Scientist: How does a small protein grip a surface that mixes exposed backbone, greasy side chains and charges? That is the problem posed by this site on a PolyVal metallopeptidase superfamily domain protein from Caudoviricetes.

The target sequence is: MERQELYIEKYDWHILLFLDYSCDYLNEVLDAMDKLKCGSKSYDIAYDNLSSCSINTGLTFSDYISRTSVIVISITNSEKEFLKSYHHELGHCAVHICQFYGIPLEGEEVQYLGQDLVDRTWDIAKIFLCDCDCCKNKRNEKKRDFEGNESHEK

The starting minibinder, our first parent, is: SKREELIALIKELIDSPEFADAGIFVSDPESATNEQLKAVVEALDRMSEDLPSLKEIIEKAKKVMKELN

Computed backbone of the complex, before any changes:
């Protein structure tokens, strides 16, 4: 599992990013959320999602007190599924930041923020976008280990 | 106090089923500054446009927020 901490200066926003999550890492991700003192139904939903051991899914939570988002992208069975989850979860994060500040979602600013999130996360994310035979074989090994549970991203 | 009233209203909002699915949470409101609490109420108000069942609680929170100064 890859881990990245980001700070977006323009919005005074912190991001905890977890890529290639499997439920072997459940306690690490929950510990990060507990340090944010997340004690709501959103935490219970996160726990249920993360403990399901599902592939091809993700999760984005944003705390409006600390201005911190937690982004989790699970293991995927293809580079395309990774791109879909990556796009989806970064999109949620950009929307949450813009909603906090009252920035119109139909404008360009949310789109440029999404681009900035890609620029900041690309060095670790691009590892999972490779479609070479070696990476295909690694995905197939992970799929067999998890018995292929799939879920739709919320 | 007005601060304690605001915190109680925020807790009622974030524990609602309608906000549970939004992926938004409010950490440790008892330790937040009054400015942080006001920003939370304004953000939740903007999100509640699609959540009519929460409008009454949000209007209460906005009134308390104005008196908090």
């Amino acid at each position: 599992m890859e881990r990245q901490e980001l700070y977006i200066e323009k919005y005074d926003w912190h991001i905890l990013l977890f890529l290639d999550y499997s439920c072997d890492y459940l306690n690490e991700v929950l510990d990060a959320m507990d340090k944010l003192k997340c004690g709501s139904k959103s935490y219970d939903i996160a726990y249920d999602n993360l403990s399901s051991c599902s592939i091809n899914t993700g999760l984005t939570f944003s705390d409006y007190i600390s201005r911190t988002s937690v982004i989790v992208i699970s293991i995927t069975n293809s580079e395309k599924e990774f791109l879909k989850s990556y796009h989806h979860e970064l999109g949620h994060c950009a929307v949450h930041i813009c909603q906090f500040y009252g920035i119109p979602l139909e404008g360009e600013e949310v789109q440029y923020l999404g681009q900035d999130l890609v620029d900041r996360t690309w060095d670790i994310a691009k590892i999972f976008l490779c479609d070479c035979d070696c990476c295909k074989n690694k995905r197939n090994e992970k799929k067999r280990d998890f018995e292929g549970n799939e879920s739709h991203e919320k | 106090s007005k601060r304690e009233e605001l915190i109680a209203l925020i807790k009622e909002l974030i524990d609602s089923p309608e906000f549970a699915d939004a992926g938004i949470f409010v950490s440790d409101p008892e330790s937040a500054t009054n400015e942080q609490l006001k920003a939370v109420v304004e953000a939740l108000d903007r999100m509640s446009e699609d959540l009519p069942s929460l409008k009454e609680i949000i209007e209460k929170a906005k009134k308390v927020m104005k008196e908090l100064n």

Colleague: Every structure and change in binding here is a computational prediction, with nothing measured. A long binder loop pairs its G23 and F25 backbone with target S62 and Y64, while the binder's second helix lies against target Y64, I65 and F100.

Scientist: What does D21F/F25R/A32R do to the binder?

Colleague: It makes a much poorer predicted binder, with no reliable placement on the target. In the parent, D21 only grazes target I45, F25 nestles among target C38, S42, F61 and D63, and A32 touches target I65. Putting a charge in place of that sheltered ring could be costly, but the edits cannot be separated.

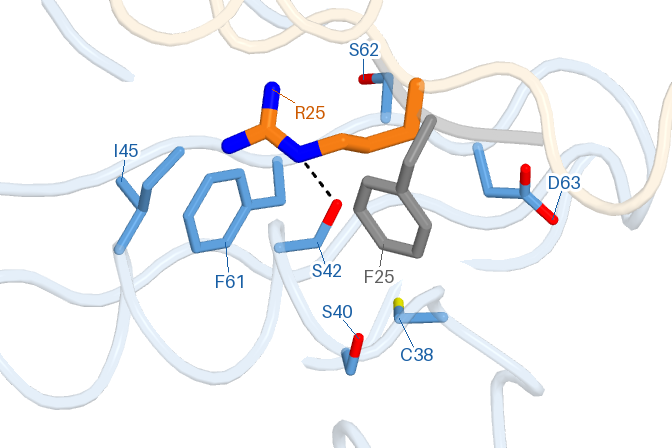
F25R is shown near target C38, S42, F61 and D63, with the old side chain gray, the new one orange and target residues blue. These views use one predicted model apiece and draw its polar contacts as dashes; only those that persist from model to model count as bonds in the text.

Scientist: And I14Y/D21E/G23S?

Colleague: Predicted binding is about the same, so the parent stays. Y14 reaches from the first helix to hydrogen-bond with the backbone of target K37, C38 and G39. S23 keeps the backbone pairing and adds contact with target F61, while E21 remains peripheral. Binder S27 loses its bond to target L36, and Q36 its packing against target I65, so gains and losses may cancel.

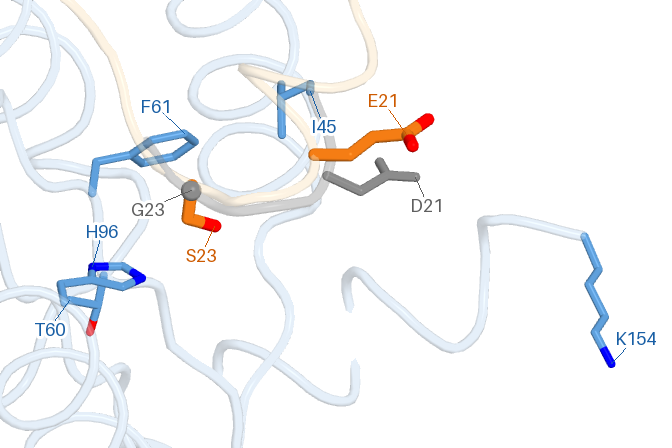
G23S and D21E are shown with target I45, T60, F61 and H96.

Scientist: How about D21F/I24Y/M47Y?

Colleague: That variant is a far poorer predicted binder. F21 finds no lasting partner. Y24 stays against target Y64 and H96 but trades a backbone hydrogen bond to S42 for a bond to Q99, and Y47 shifts from target Y64 to Q99. The rings may fit less well than the aliphatic chains they replace.

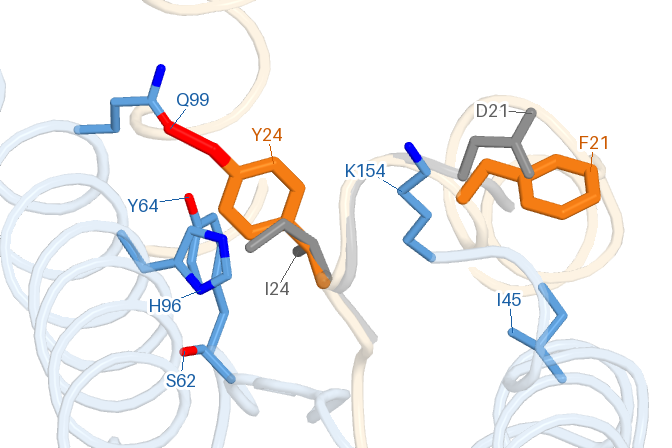
I24Y and D21F are shown with target I45, Y64, H96 and Q99.

Scientist: What happens with A32L/Q36Y?

Colleague: The result is a much poorer predicted binder, and its position becomes uncertain. Both original residues touch target I65, and Q36 also hydrogen-bonds to its backbone. Larger side chains might crowd that spot.

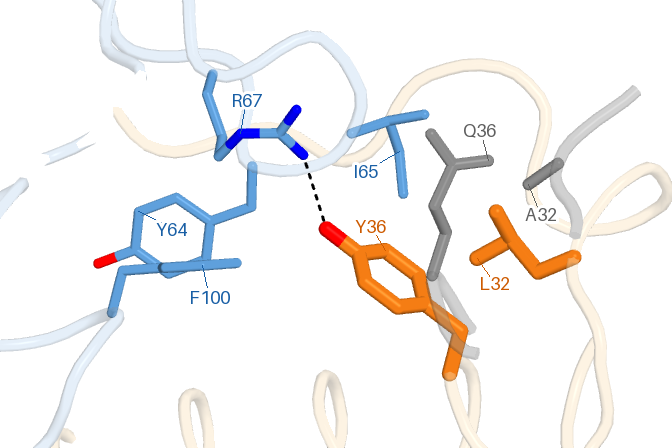
Q36Y and A32L are shown with target Y64, I65, R67 and F100.

Scientist: And D21W/A32Y?

Colleague: It is a far poorer predicted binder, with no dependable bound arrangement. Bulky rings replace an aspartate at the interface's edge and a methyl group against target I65. Lack of room at position 32 is plausible, though that edit is not isolated.

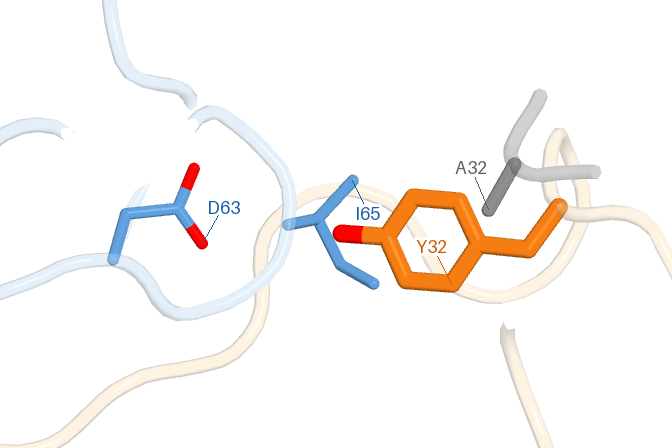
A32Y is shown beside target D63 and I65.

Scientist: What about D28L/A32Y/M47G?

Colleague: This too is a much poorer predicted binder, and it has no trustworthy docking. Besides enlarging A32, it removes the charge D28 uses in a salt bridge with target K37, and the M47 side chain that rests on target Y64. Glycine also tends to loosen a helix. Any of these could matter.

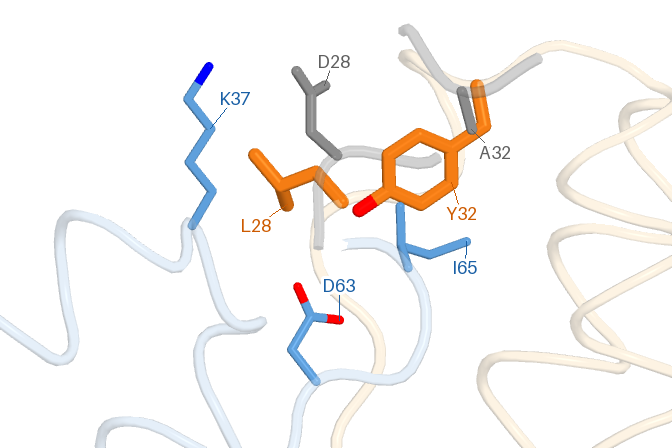
D28L and A32Y are shown with target K37, D63 and I65.

Scientist: What does K55A do?

Colleague: It gives a better predicted binder and becomes the parent. Position 55, in the third helix, makes no sustained target contact either way. Binder F25 gains contact with target L36, but that also occurs in variants that fail to improve. Alanine may favor the helix, though the contacts leave the gain unexplained.

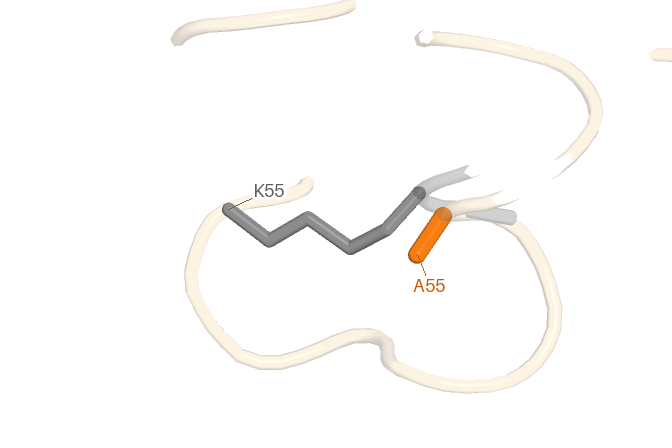
K55A is shown, with no target residue close enough to draw.

Scientist: And S27D/Q36N on that parent?

Colleague: The pair makes a poorer predicted binder. S27 hydrogen-bonds to target D63 and the L36 backbone. D27 keeps only its backbone bond to D63 and puts a negative charge beside that acid, which probably repels it. The shorter N36 loses the bond to target I65, and binder D28 loses its salt bridge.

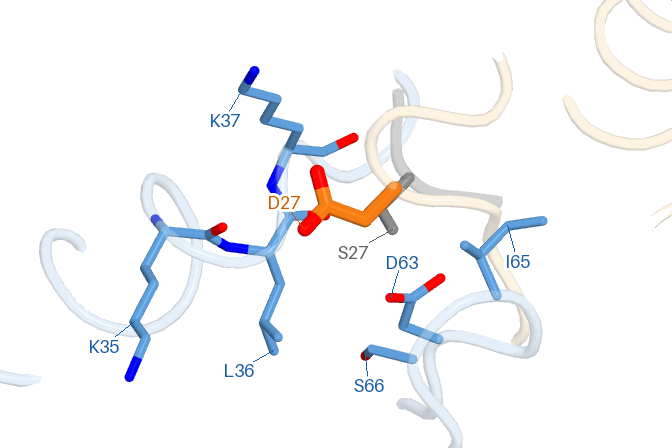
S27D is shown with target L36, K37, D63 and I65.

Scientist: How does L37Y/V40I fare?

Colleague: It is a much poorer predicted binder. In the second helix, L37 only brushes target I65, and Y37 has no persistent contact. I40 still meets target Y64 and I65, but binder A32 and Q36 stop packing against I65. Extra bulk may disturb how the helix sits.

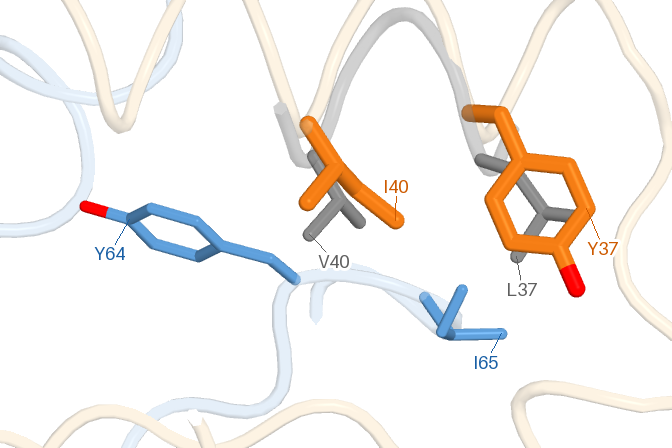
V40I and L37Y are shown with target Y64 and I65.

Scientist: What about S1G/A22P?

Colleague: Together they make a better predicted binder, which is carried forward. Position 1 stays clear of the target. P22 gives up alanine's backbone hydrogen bond to target H96, but neighboring binder D21 now bonds to that histidine and rests against it. Proline restricts the backbone and may hold the loop in a useful shape, although neither edit is tried alone.

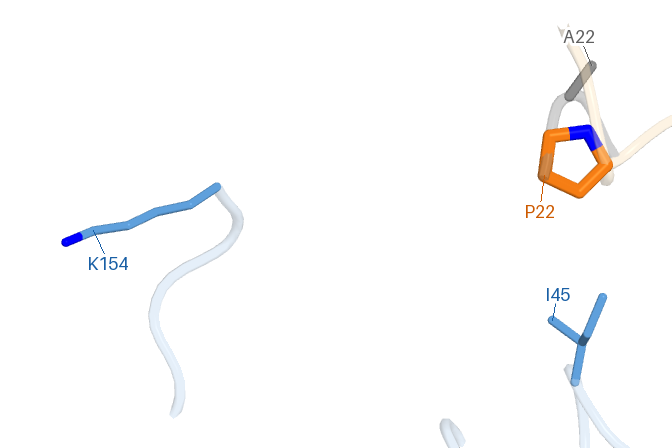
A22P is shown with target I45 and K154.

Scientist: And D28V?

Colleague: That edit alone yields a far poorer predicted binder. Valine cannot replace aspartate's salt bridge with target K37, and it merely skims target I65. Binder D21 and A39 also lose packing against target H96 and F100. I infer that the charge pair helps anchor the loop.

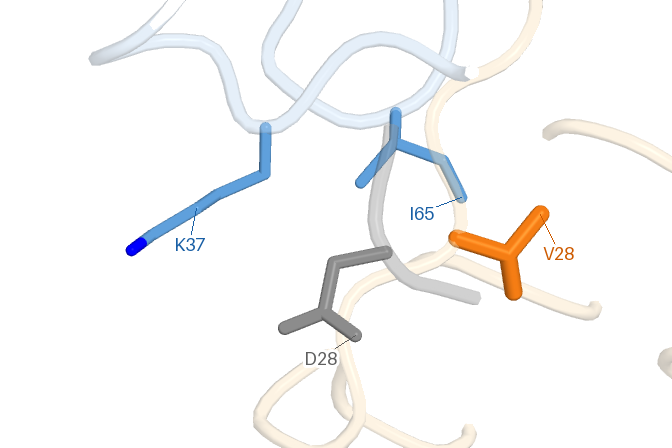
D28V is shown with target K37 and I65.

Scientist: What comes of I14L/G23S/D28S?

Colleague: A much poorer predicted binder. L14, like I14, only grazes target K41. S23 keeps its pairing with target S62 and adds a hydrogen bond to H96, while binder D21 loses packing there. S28 forfeits the salt bridge, the likeliest cause given D28V.

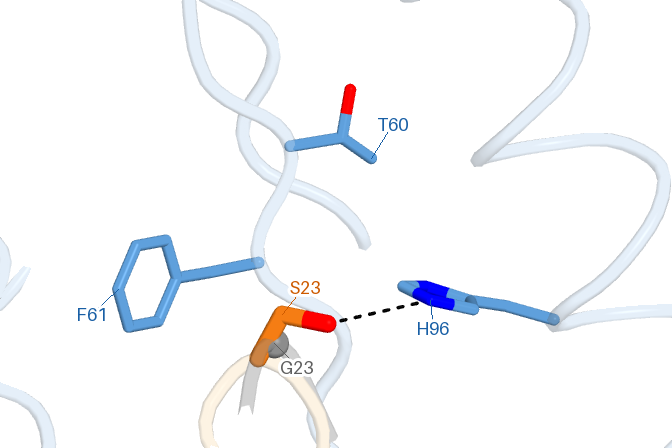
G23S is shown with target T60, F61 and H96.

Scientist: And A39P?

Colleague: It is neither a better nor a poorer predicted binder to any clear degree, so the parent stands. Proline keeps alanine's contact with target F100, although binder Q36 loses its hydrogen bond to target I65 and V40 loses contact with it. Proline often disrupts helices, but may be tolerated this near the start of one.

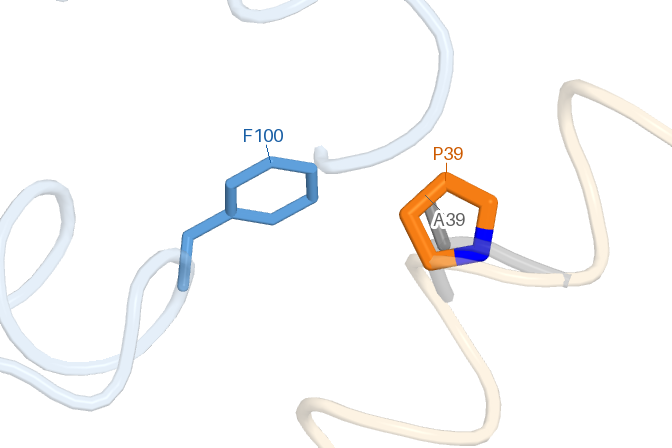
A39P is shown beside target F100.

Scientist: What does I24T/M47L give?

Colleague: It gives a far poorer predicted binder. Both positions keep their partners: target Y64 and H96 for T24, and Y64 and Q99 for L47. However, binder D21 lets go of H96, and Q36 stops packing against target I65. Threonine offers less greasy surface and leucine is less adaptable than methionine, so either could spoil the fit.

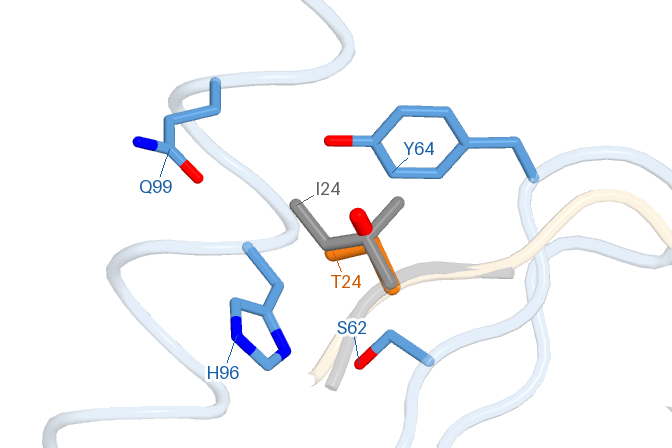
I24T is shown with target S62, Y64, H96 and Q99.

Scientist: How about V41A/S48T/L51I?

Colleague: This variant is a better predicted binder and takes over as parent. Positions 41 and 48 lie in the second helix and 51 in the following loop, all without steady target contact before or after. The interface offers no explanation, though the binder's own packing might change.

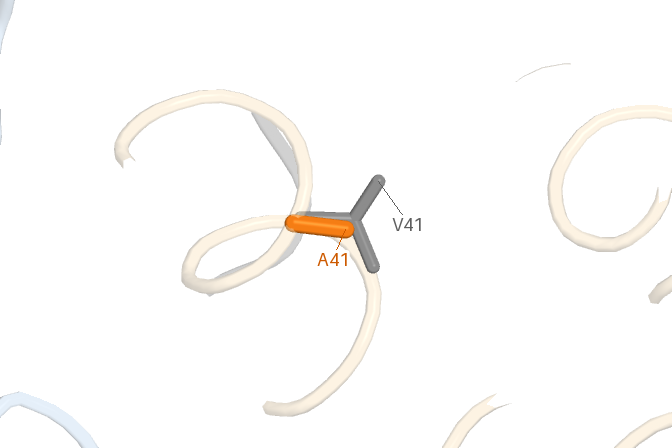
V41A is shown, with no target residue near enough to draw.

Scientist: And V26H?

Colleague: Histidine there makes a much poorer predicted binder. It still touches target I65, and new contacts appear, including a backbone bond from binder D28 to target K37. But binder D21 loses target H96, and I14 loses a backbone bond to target K41. A larger, polar ring may shift the loop.

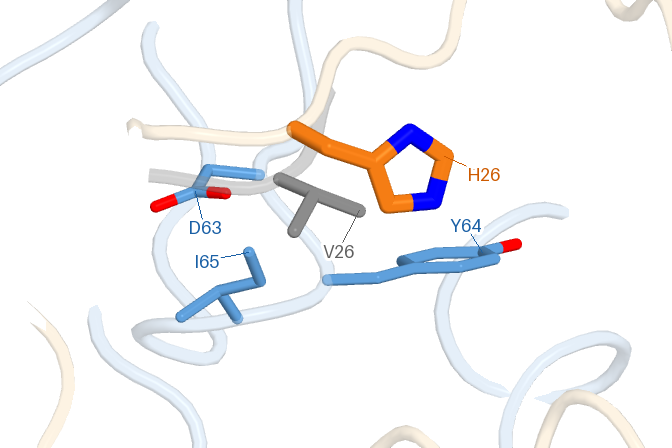
V26H is shown with target D63, Y64 and I65.

Scientist: What about I24F?

Colleague: It is a far poorer predicted binder. F24 still lies against target Y64 and H96, and binder D28 gains a backbone bond to target K37, yet D21 loses H96 and F25 loses target L36. With the tyrosine and threonine variants, this suggests that isoleucine's shape matters as well as its greasiness.

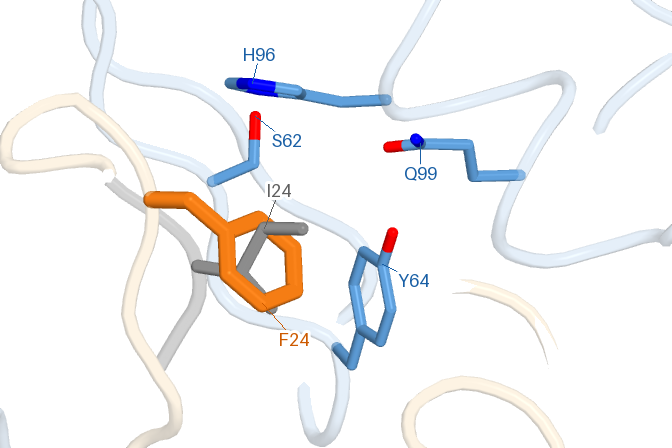
I24F is shown with target S62, Y64, H96 and Q99.

Scientist: Which design is best overall?

Colleague: The one carrying S1G/A22P/V41A/S48T/L51I/K55A is a far better predicted binder than the start, with a confidently modelled interface.

Its sequence is: GKREELIALIKELIDSPEFADPGIFVSDPESATNEQLKAVAEALDRMTEDIPSLAEIIEKAKKVMKELN

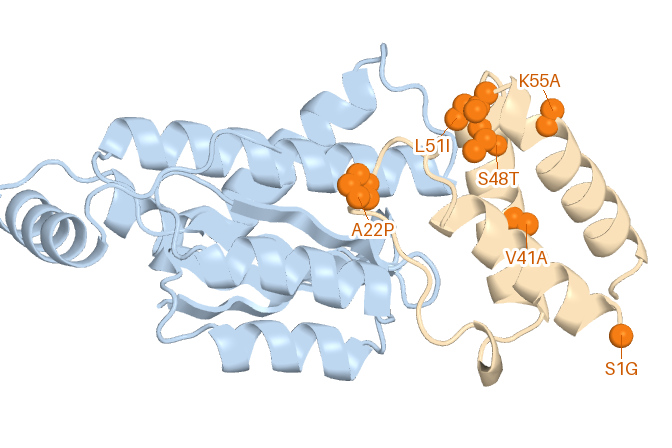
The final complex shows the target in pale blue and the binder in pale orange, with side chains that differ from the start as orange spheres.

Scientist: So what does this target want from a binder?

Colleague: The predictions favor a loop that pairs its backbone with target S62 and Y64 and seats binder F25 among target L36, C38 and F61. Beside it they favor branched aliphatic I24 and V26, small polar S27 next to target D63, acidic D28 facing target K37, and D21 reaching target H96, perhaps helped by P22. Compact A32, A39, V40 and A43, with hydrogen-bonding Q36 and R46 and flexible M47, cover the target's Y64, I65 and F100 patch.

They disfavor rings at binder positions 24 and 26 and losing the charge at 28. Bulk at 32 and an acid at 27 also look unfavorable, though both appear only alongside other edits. The predicted gains come from keeping the central side chains and adjusting residues that make little or no target contact.